Researcher: The site on this target mixes chemistries that want different partners. Greasy and aromatic side chains lie on its strands, with acids and arginines close by. A binder has to cover the first without stranding the charges of the second. The target is a ubiquitin-like domain-containing protein from Nepetoideae, and the binder is an antibody Fv.

Target sequence: MEGRATTSGKSRLDQPLQHKTVVAIKSQDGDTAYYRVEREKKIGVLLSIYCKGRNIKKSDVTFIHDGVRIQPTKTFIQLGIKDGDEIDAMVHQNGGGYLC

Starting Fv, VH and VL: VH: DVQLQESGPSLVKPSQTLSLTCSVTGDVITILVWSWIRKFPGNRLEYMGFVLYNGKTEYNPSLKSRISITRDTSKNQYYLDLNSVTTEDTATYYCANDNLNYWGQGTLVTVSA VL: DIVLTQSPATLSVTPGNSVSLSCRASQSVSRSLHWYQQKSHESPRLLIKYATVLESGIPSRFSGSGSGTDFTLSINSVETEDFGMYFCQQRSGFPFTFGGGTKLEIK

This is the structural model for those sequences.
């Protein structure tokens, strides 16, 4: 049950969610998957989950946010990723027709 | 675990609005996309549209401006409204999550005069 | 809309034999092709996601292959509980679309 978080409708249940955000990973073909993540965690875990769920090797994919290649050791906070932001998944040509 | 349940009338007259509710229980916070799918007589499935966790929607163009999907997060309920129905809208209606790995049990809606 | 064509429409098989079901897309959907089973009076059940990834809890006799436009669902050694409808679905382009289904029935 949502409790009192603010006079504007936030609740005490919002406290556990304030450290979480939603990100999207969008492939070149338009396929989009949404994930709820802890902002203080390293992004590399999410990238691994994405690849495992699709039977692709991480070495065959480049992940990009705001035009910059993502370093897997960075946290979502360090990358400046905000709620609803998109991460682009770009398949290497040498990865052969797995994603594109 | 997540459980979804469709509810609403089983009979709707032509030209009326078909209104359905999807009630969700369990680990509802893990679900970010709420979908409505229908199955026509003859086993044809149609993806109708979705609403995201933030209220953004996307609707199948085949339904044009007849469809509305909304949510009430305080009740963990998601709603389908389909306006101006005809007998062609007779189908079993399902709600489902983002990966379509959790589905409600479905509710048959018949549109008949 | 991306059209998915499933063949055959009906496939009769004796339990213990293996079968393959085809799904062909009108344009590339890359690997965003998913397979569902629907038995009488039940909701659809996800079997395979992203063409090749077995959903948790699905028996290993089910497998998927393909990329782009040609996809196959294979069932090794069909069991009596496997009879029912099978649908493919693409989520590469909206609106997401389903194939017309293949009915797997006892021979």
């Amino acid at each position: 049950m949502e409790g009192r978080a603010t006079t504007s409708g936030k609740s005490r249940l919002d406290q556990p969610l304030q450290h979480k955000t939603v990100v999207a990973i969008k492939s070149q073909d338009g396929d989009t998957a949404y994930y709820r993540v802890e902002r203080e965690k390293k992004i590399g875990v999410l990238l691994s989950i994405y690849c495992k769920g699709r039977n692709i090797k991480k070495s065959d994919v480049t992940f990009i946010h705001d035009g910059v290649r993502i370093q897997p050791t960075k946290t979502f906070i360090q990358l400046g990723i905000k709620d609803g932001d998109e991460i682009d998944a770009m398949v290497h040509q040498n990865g052969g027709g797995y994603l594109c | 675990d997540v459980q979804l349940q469709e509810s609403g009338p089983s009979l709707v007259k032509p030209s009326q609005t078909l209104s359905l509710t999807c009630s969700v229980t369990g680990d509802v916070i893990t679900i970010l996309v709420w979908s409505w799918i229908r199955k026509f007589p003859g086993n044809r499935l149609e993806y109708m549209g979705f609403v995201l966790y933030n209220g953004k929607t996307e609707y199948n163009p085949s339904l044009k401006s007849r469809i509305s999907i909304t949510r009430d997060t305080s009740k963990n309920q998601y709603y389908l409204d389909l306006n101006s129905v005809t007998t062609e809208d007779t189908a079993t209606y399902y709600c489902a999550n983002d990966n379509l790995n959790y589905w409600g049990q479905g509710t048959l809606v018949t549109v008949s005069a | 809309d991306i059209v998915l064509t499933q063949s055959p429409a009906t496939l009769s098989v004796t339990p213990g034999n293996s079968v393959s079901l085809s799904c062909r897309a009108s344009q590339s959907v890359s690997r965003s092709l998913h397979w569902y089973q629907q038995k009488s009076h039940e909701s659809p059940r996800l079997l395979i996601k992203y063409a090749t990834v077995l959903e948790s809890g699905i028996p290993s006799r089910f497998s998927g292959s393909g990329s782009g436009t040609d996809f196959t669902l294979s069932i090794n050694s069909v069991e009596t509980e496997d009879f029912g409808m099978y649908f493919c679905q693409q989520r590469s382009g909206f609106p997401f679309t389903f194939g017309g289904g293949t009915k797997l029935e006892i021979k």

Modeller: Number each chain sequentially from its first residue. Structures and outcomes here are all computed, not measured: each effect is inferred by comparing how a structure prediction model rates the interfaces. The starting Fv is our first template.

Researcher: Start in the third VL loop. R91 only grazes target D31. How would VL R91Y change the interaction with the target?

Modeller: It would weaken it, by a large predicted margin, so the template stands. The model finds no reliable placement for Y91, so there are no new contacts to read. A bulky, stiff ring may fit poorly where a flexible chain was tolerated, but the contacts don't settle it.

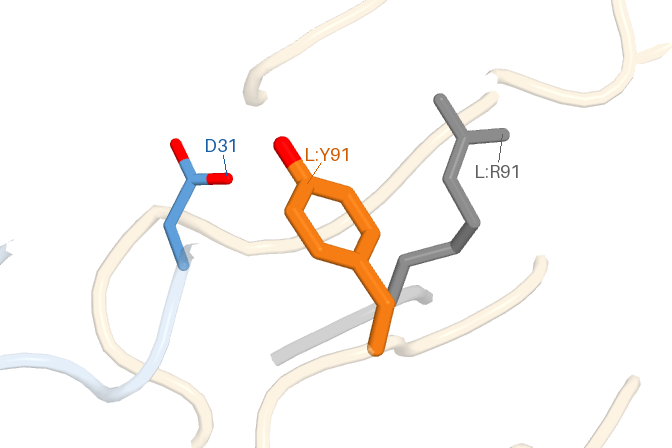
VL R91Y beside target D31, with the old side chain in gray, the new one in orange and the target in blue. Dashes in these pictures mark polar contacts in a single prediction; some don't hold up in repeat predictions, and the text doesn't count them.

Researcher: VH L32 sits in the first heavy loop, packed against target V22, Y34, Y35 and R36. If we introduced VH L32Y, should we expect the binder to improve?

Modeller: No, expect a steep decline, according to the prediction. The template keeps L32. Y32 has no dependable pose, but the likely problem is a larger, more polar side chain in a spot that leucine fills with purely greasy contact.

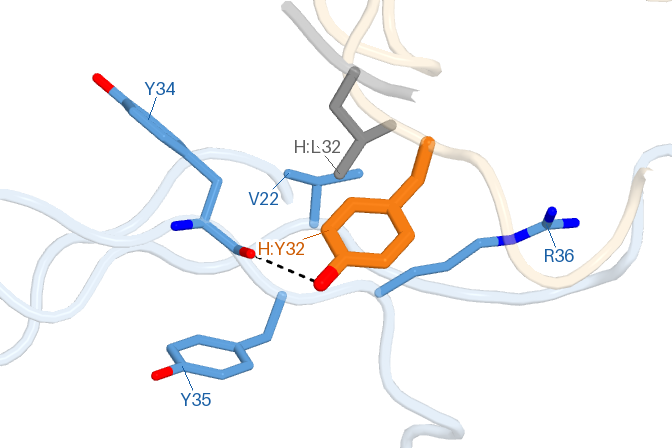
VH L32Y with target V22, Y34, Y35 and R36.

Researcher: In the first VL loop, S32 hydrogen-bonds to target D31 and rests against it. If VL S32Y were made, would you call the result a stronger or weaker binder?

Modeller: Much weaker, as predicted, and S32 stays in the template. The new contacts can't be trusted here either. Perhaps the space beside D31 suits a small hydroxyl side chain and not a large ring.

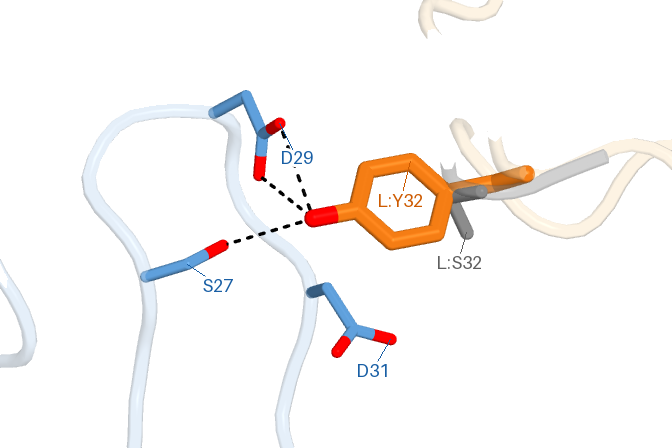
VL S32Y with target S27, D29 and D31.

Researcher: Now a pair: VL R91Y again, together with VL S92M. S92 hydrogen-bonds to the backbone of target D29, while R91 grazes D31. If these were the only differences from the template, would binding remain the same?

Modeller: No, it would decrease, and the predicted drop is large. Neither swap is kept. The modelled interface is too uncertain to interpret. Methionine's side chain can't replace serine's hydrogen bond, but R91Y alone already does badly, so S92M's share stays unknown.

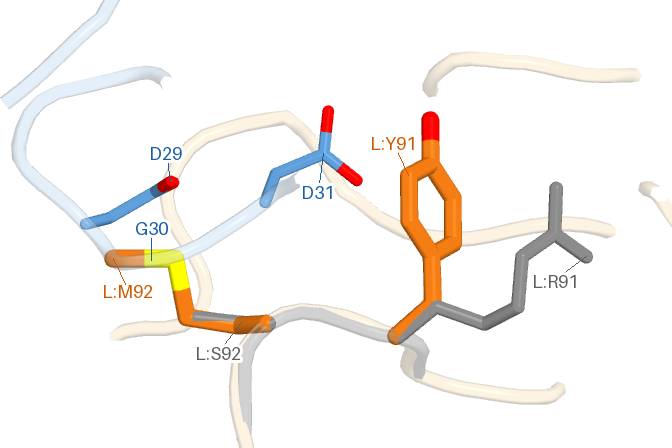
VL R91Y and S92M, laid onto the earlier design's pose, with target D29, G30 and D31.

Researcher: Another pair, one swap per chain: VH Y53A and VL Y50P. VH Y53 packs on target V22 and D83 and hydrogen-bonds to D83. VL Y50 packs on and hydrogen-bonds to target R54. How would the two change the interaction with the target?

Modeller: They would weaken it greatly, by prediction, so both tyrosines remain in the template. The variant gives no trustworthy pose. Each swap removes an aromatic ring and a hydroxyl, which is a plausible cause, but nothing here separates one from the other.

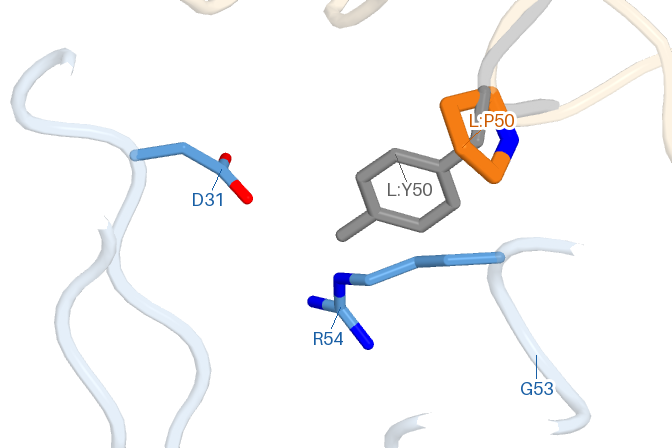
VL Y50P, laid onto the earlier design's pose, with target D31, G53 and R54.

Researcher: Next, VL R31N with VL V53T. R31 hydrogen-bonds to the backbone of target R54, and V53 packs on target R54 and N55. If we introduced both, should we expect the binder to improve?

Modeller: No, expect a sharp predicted decline, with the template unchanged. The contacts around N31 and T53 can't be read with confidence. Asparagine is shorter than arginine and may not reach as far, though the blame can't be divided between the swaps.

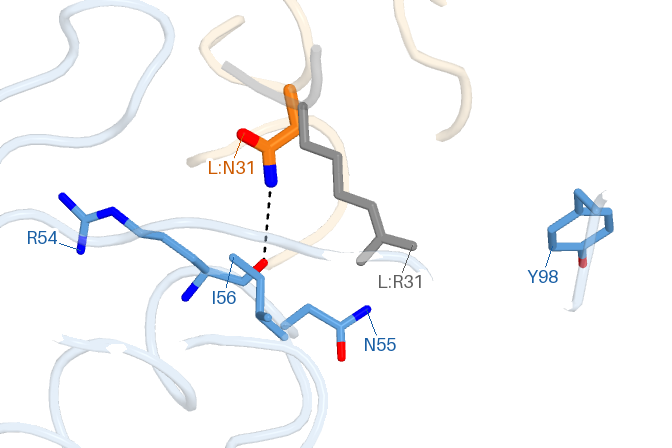
VL R31N with target R54, N55, I56 and Y98.

Researcher: Back to the first heavy loop. VH I29 packs on target L17 and R36, and its backbone hydrogen-bonds to R36. If VH I29E were made, would you call the result a stronger or weaker binder?

Modeller: Stronger, by the prediction, so E29 enters the template. The pose shifts and the packing on L17 and R36 goes, but the backbone hydrogen bond to R36 remains. An acid near a basic arginine is a reasonable explanation, though no direct salt bridge between them appears.

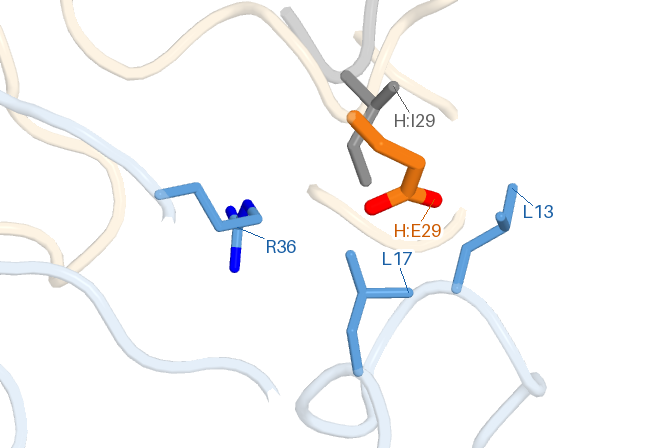
VH I29E with target L13, L17 and R36.

Researcher: With E29 in place, take VH L32H plus VL S30Q. L32 still packs on target V22, Y34, Y35 and R36, and S30 packs on target D29 and Y98. If these were the only differences from the template, would binding remain the same?

Modeller: No, it would decrease, again by a large predicted margin, and both swaps are dropped. H32 keeps Y34, Y35 and R36 and hydrogen-bonds to R36's backbone, but loses V22. Q30 keeps only D29. The pose shifts: E29 gains a salt bridge with target K20, while VH Y53 loses V22 and D83. A polar histidine may suit this greasy spot poorly, but the pair leaves that unproven.

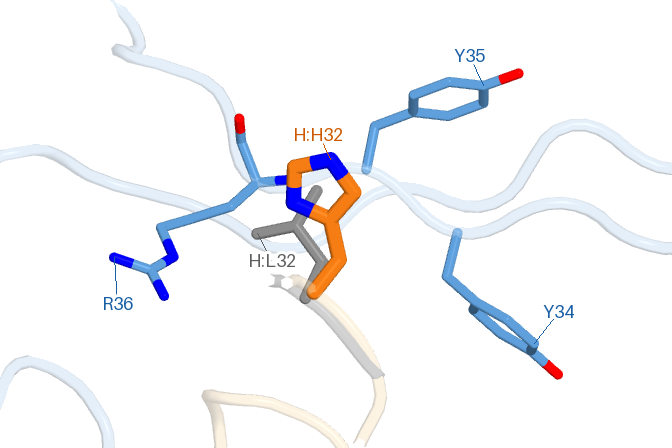
VH L32H, with the old binder laid onto the new pose, and target Y34, Y35 and R36.

Researcher: VH V28 has no steady contact with the target. How would VH V28T change the interaction?

Modeller: It likely wouldn't change it; the predicted binding is about the same. T28 has no steady contact either, which fits the result. The template keeps V28.

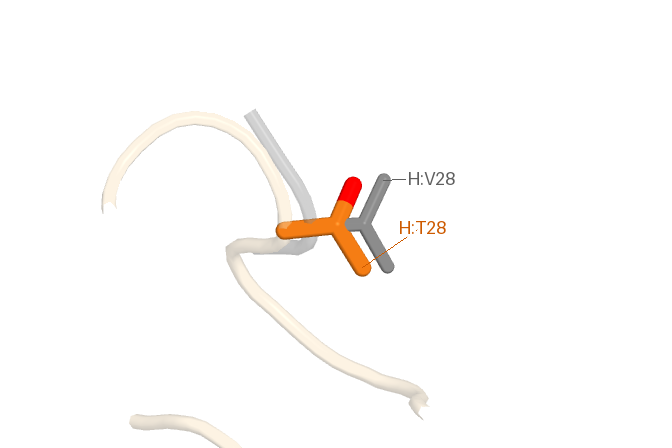
VH V28T, with no target residue close enough to be drawn.

Researcher: VL V53, in the second light loop, packs on target R54 and N55. If we introduced VL V53N alone, should we expect the binder to improve?

Modeller: No, expect a predicted decline, a plain one. V53 stays. N53 hydrogen-bonds to the backbone of target K52 and G53, and VL Y50 adds packing on G53. Those gains apparently don't repay the nonpolar contact lost with valine.

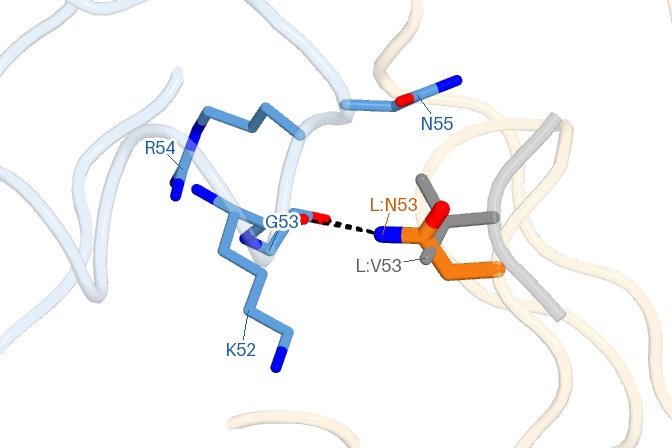
VL V53N with target K52, G53, R54 and N55.

Researcher: VL Y50 now hydrogen-bonds to target D31 and R54 and packs on R54. If VL Y50S were made, would you call the result a stronger or weaker binder?

Modeller: Much weaker, in the model's estimate, so the template holds on to Y50. S50 makes only marginal contact with G53 and R54. The pose moves, and VL R31 and V53 lose their contacts with R54 and N55. Serine is probably too small to fill the tyrosine's place.

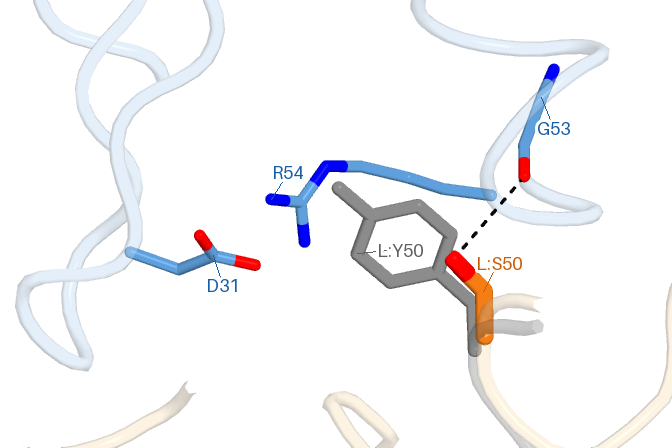
VL Y50S with target D31, G53 and R54.

Researcher: That removes ring and hydroxyl together. VL Y50F removes only the hydroxyl. If it were the only difference from the template, would binding remain the same?

Modeller: Yes, it would remain about the same, by prediction. The pose shifts and the hydrogen bonds to D31 and R54 go, but F50 packs on both residues. The ring seems to matter more than the hydroxyl. With no gain, Y50 stays in the template.

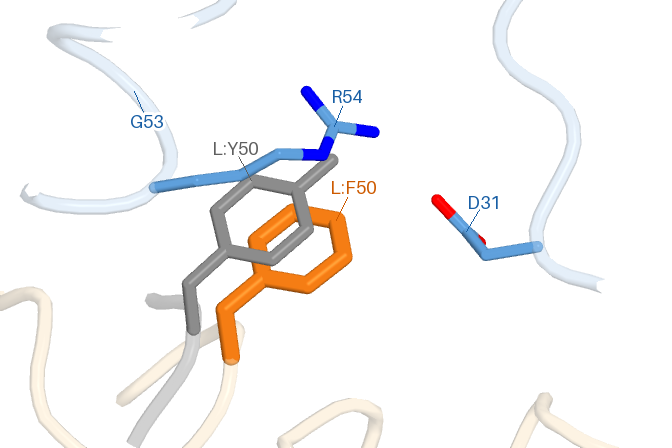
VL Y50F with target D31, G53 and R54.

Researcher: VL S30 packs on target D29 and Y98. How would VL S30G change the interaction with the target?

Modeller: It would strengthen it, the prediction says, and G30 joins the template. G30 itself hardly meets D29. Around it, VL R31 gains a backbone hydrogen bond to D29 and Y50 packs on D31, while VH E29 loses its backbone bond to R36 and VL V53 loses N55. Less bulk may let the neighbours settle closer, but that is a guess.

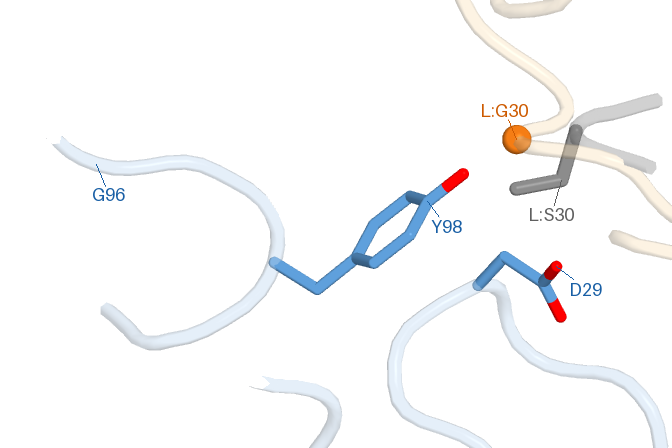
VL S30G with target D29, G96 and Y98.

Researcher: VL Y50 now packs on target D31 and R54 and hydrogen-bonds to both. If we introduced VL Y50D, should we expect the binder to improve?

Modeller: No, expect a plain decline in predicted binding; the template keeps Y50. D50 packs on R54 and forms a salt bridge with it, but sits close to D31, another acid. That repulsion probably outweighs the gain, even though VL S32 adds a backbone hydrogen bond to D29 and VL R91 a salt bridge with D31.

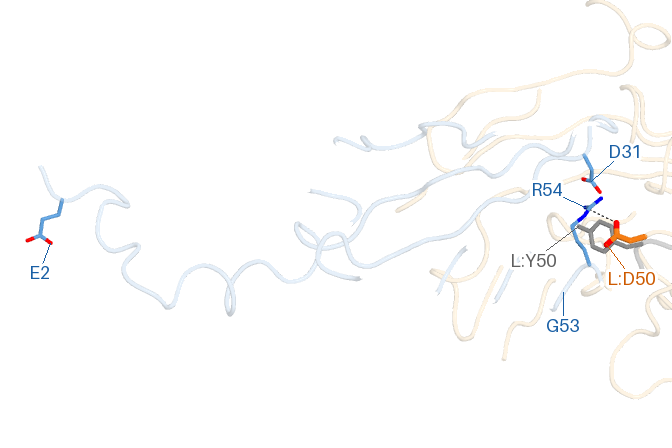
VL Y50D with target E2, D31, G53 and R54.

Researcher: Consider VL T52N with VL R91S. T52 barely meets target N55, and R91 is just within reach of target G30 and D31. If both were made, would you call the result a stronger or weaker binder?

Modeller: Stronger, as predicted, and both swaps enter the template. S91 hydrogen-bonds to D31, while N52 has only slight contact with R54, N55 and Y98. In the shifted pose, VH E29 regains its backbone bond to R36, and VL S32 hydrogen-bonds to D29 and packs on D31. A small polar side chain seems to suit the place beside D31, but the two swaps weren't separated.

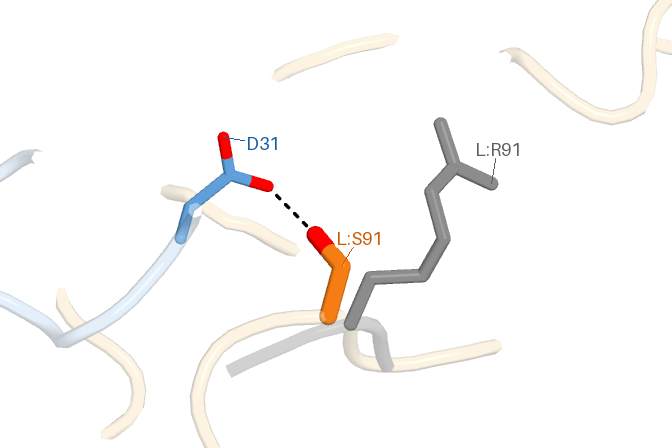
VL R91S with target D31.

Researcher: So where does the template end up?

Modeller: It carries VH I29E and VL S30G, T52N and R91S. This is the best design overall, predicted to be far stronger than the start, with a confidently modelled interface. Whether it really binds is unknown.

Final Fv, VH and VL: VH: DVQLQESGPSLVKPSQTLSLTCSVTGDVETILVWSWIRKFPGNRLEYMGFVLYNGKTEYNPSLKSRISITRDTSKNQYYLDLNSVTTEDTATYYCANDNLNYWGQGTLVTVSA VL: DIVLTQSPATLSVTPGNSVSLSCRASQSVGRSLHWYQQKSHESPRLLIKYANVLESGIPSRFSGSGSGTDFTLSINSVETEDFGMYFCQQSSGFPFTFGGGTKLEIK

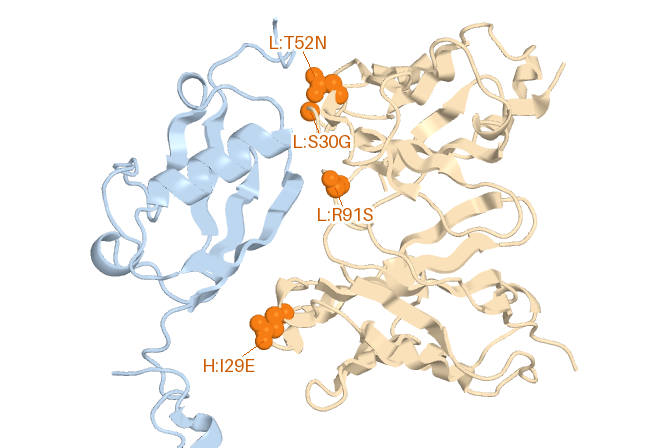
The whole final complex, with the target in pale blue, the binder in pale orange and the side chains that differ from the start as orange spheres.

Researcher: What does this target want from a binder?

Modeller: On the heavy side, the predictions favor a greasy L32 against V22, Y34, Y35 and R36; tyrosine fails there, and histidine fails in a pair. V33 and L52 add packing on Y34. Y53 reaches V22 and D83, but it was only tested alongside another swap. An acid at 29, near R36, is favored over isoleucine.

On the light side, position 50 wants an aromatic ring over D31 and R54: phenylalanine matches tyrosine, while serine and aspartate fall short. Position 53 favors nonpolar valine over asparagine. Near D29 and D31, small residues do best: glycine at 30, serine at 32 and, with less certainty, serine at 91. R31 and S92 hydrogen-bond to the target's backbone and look worth keeping, though neither was tested alone. Avoid bulky rings at 32 and 91, and avoid placing an acid next to D31.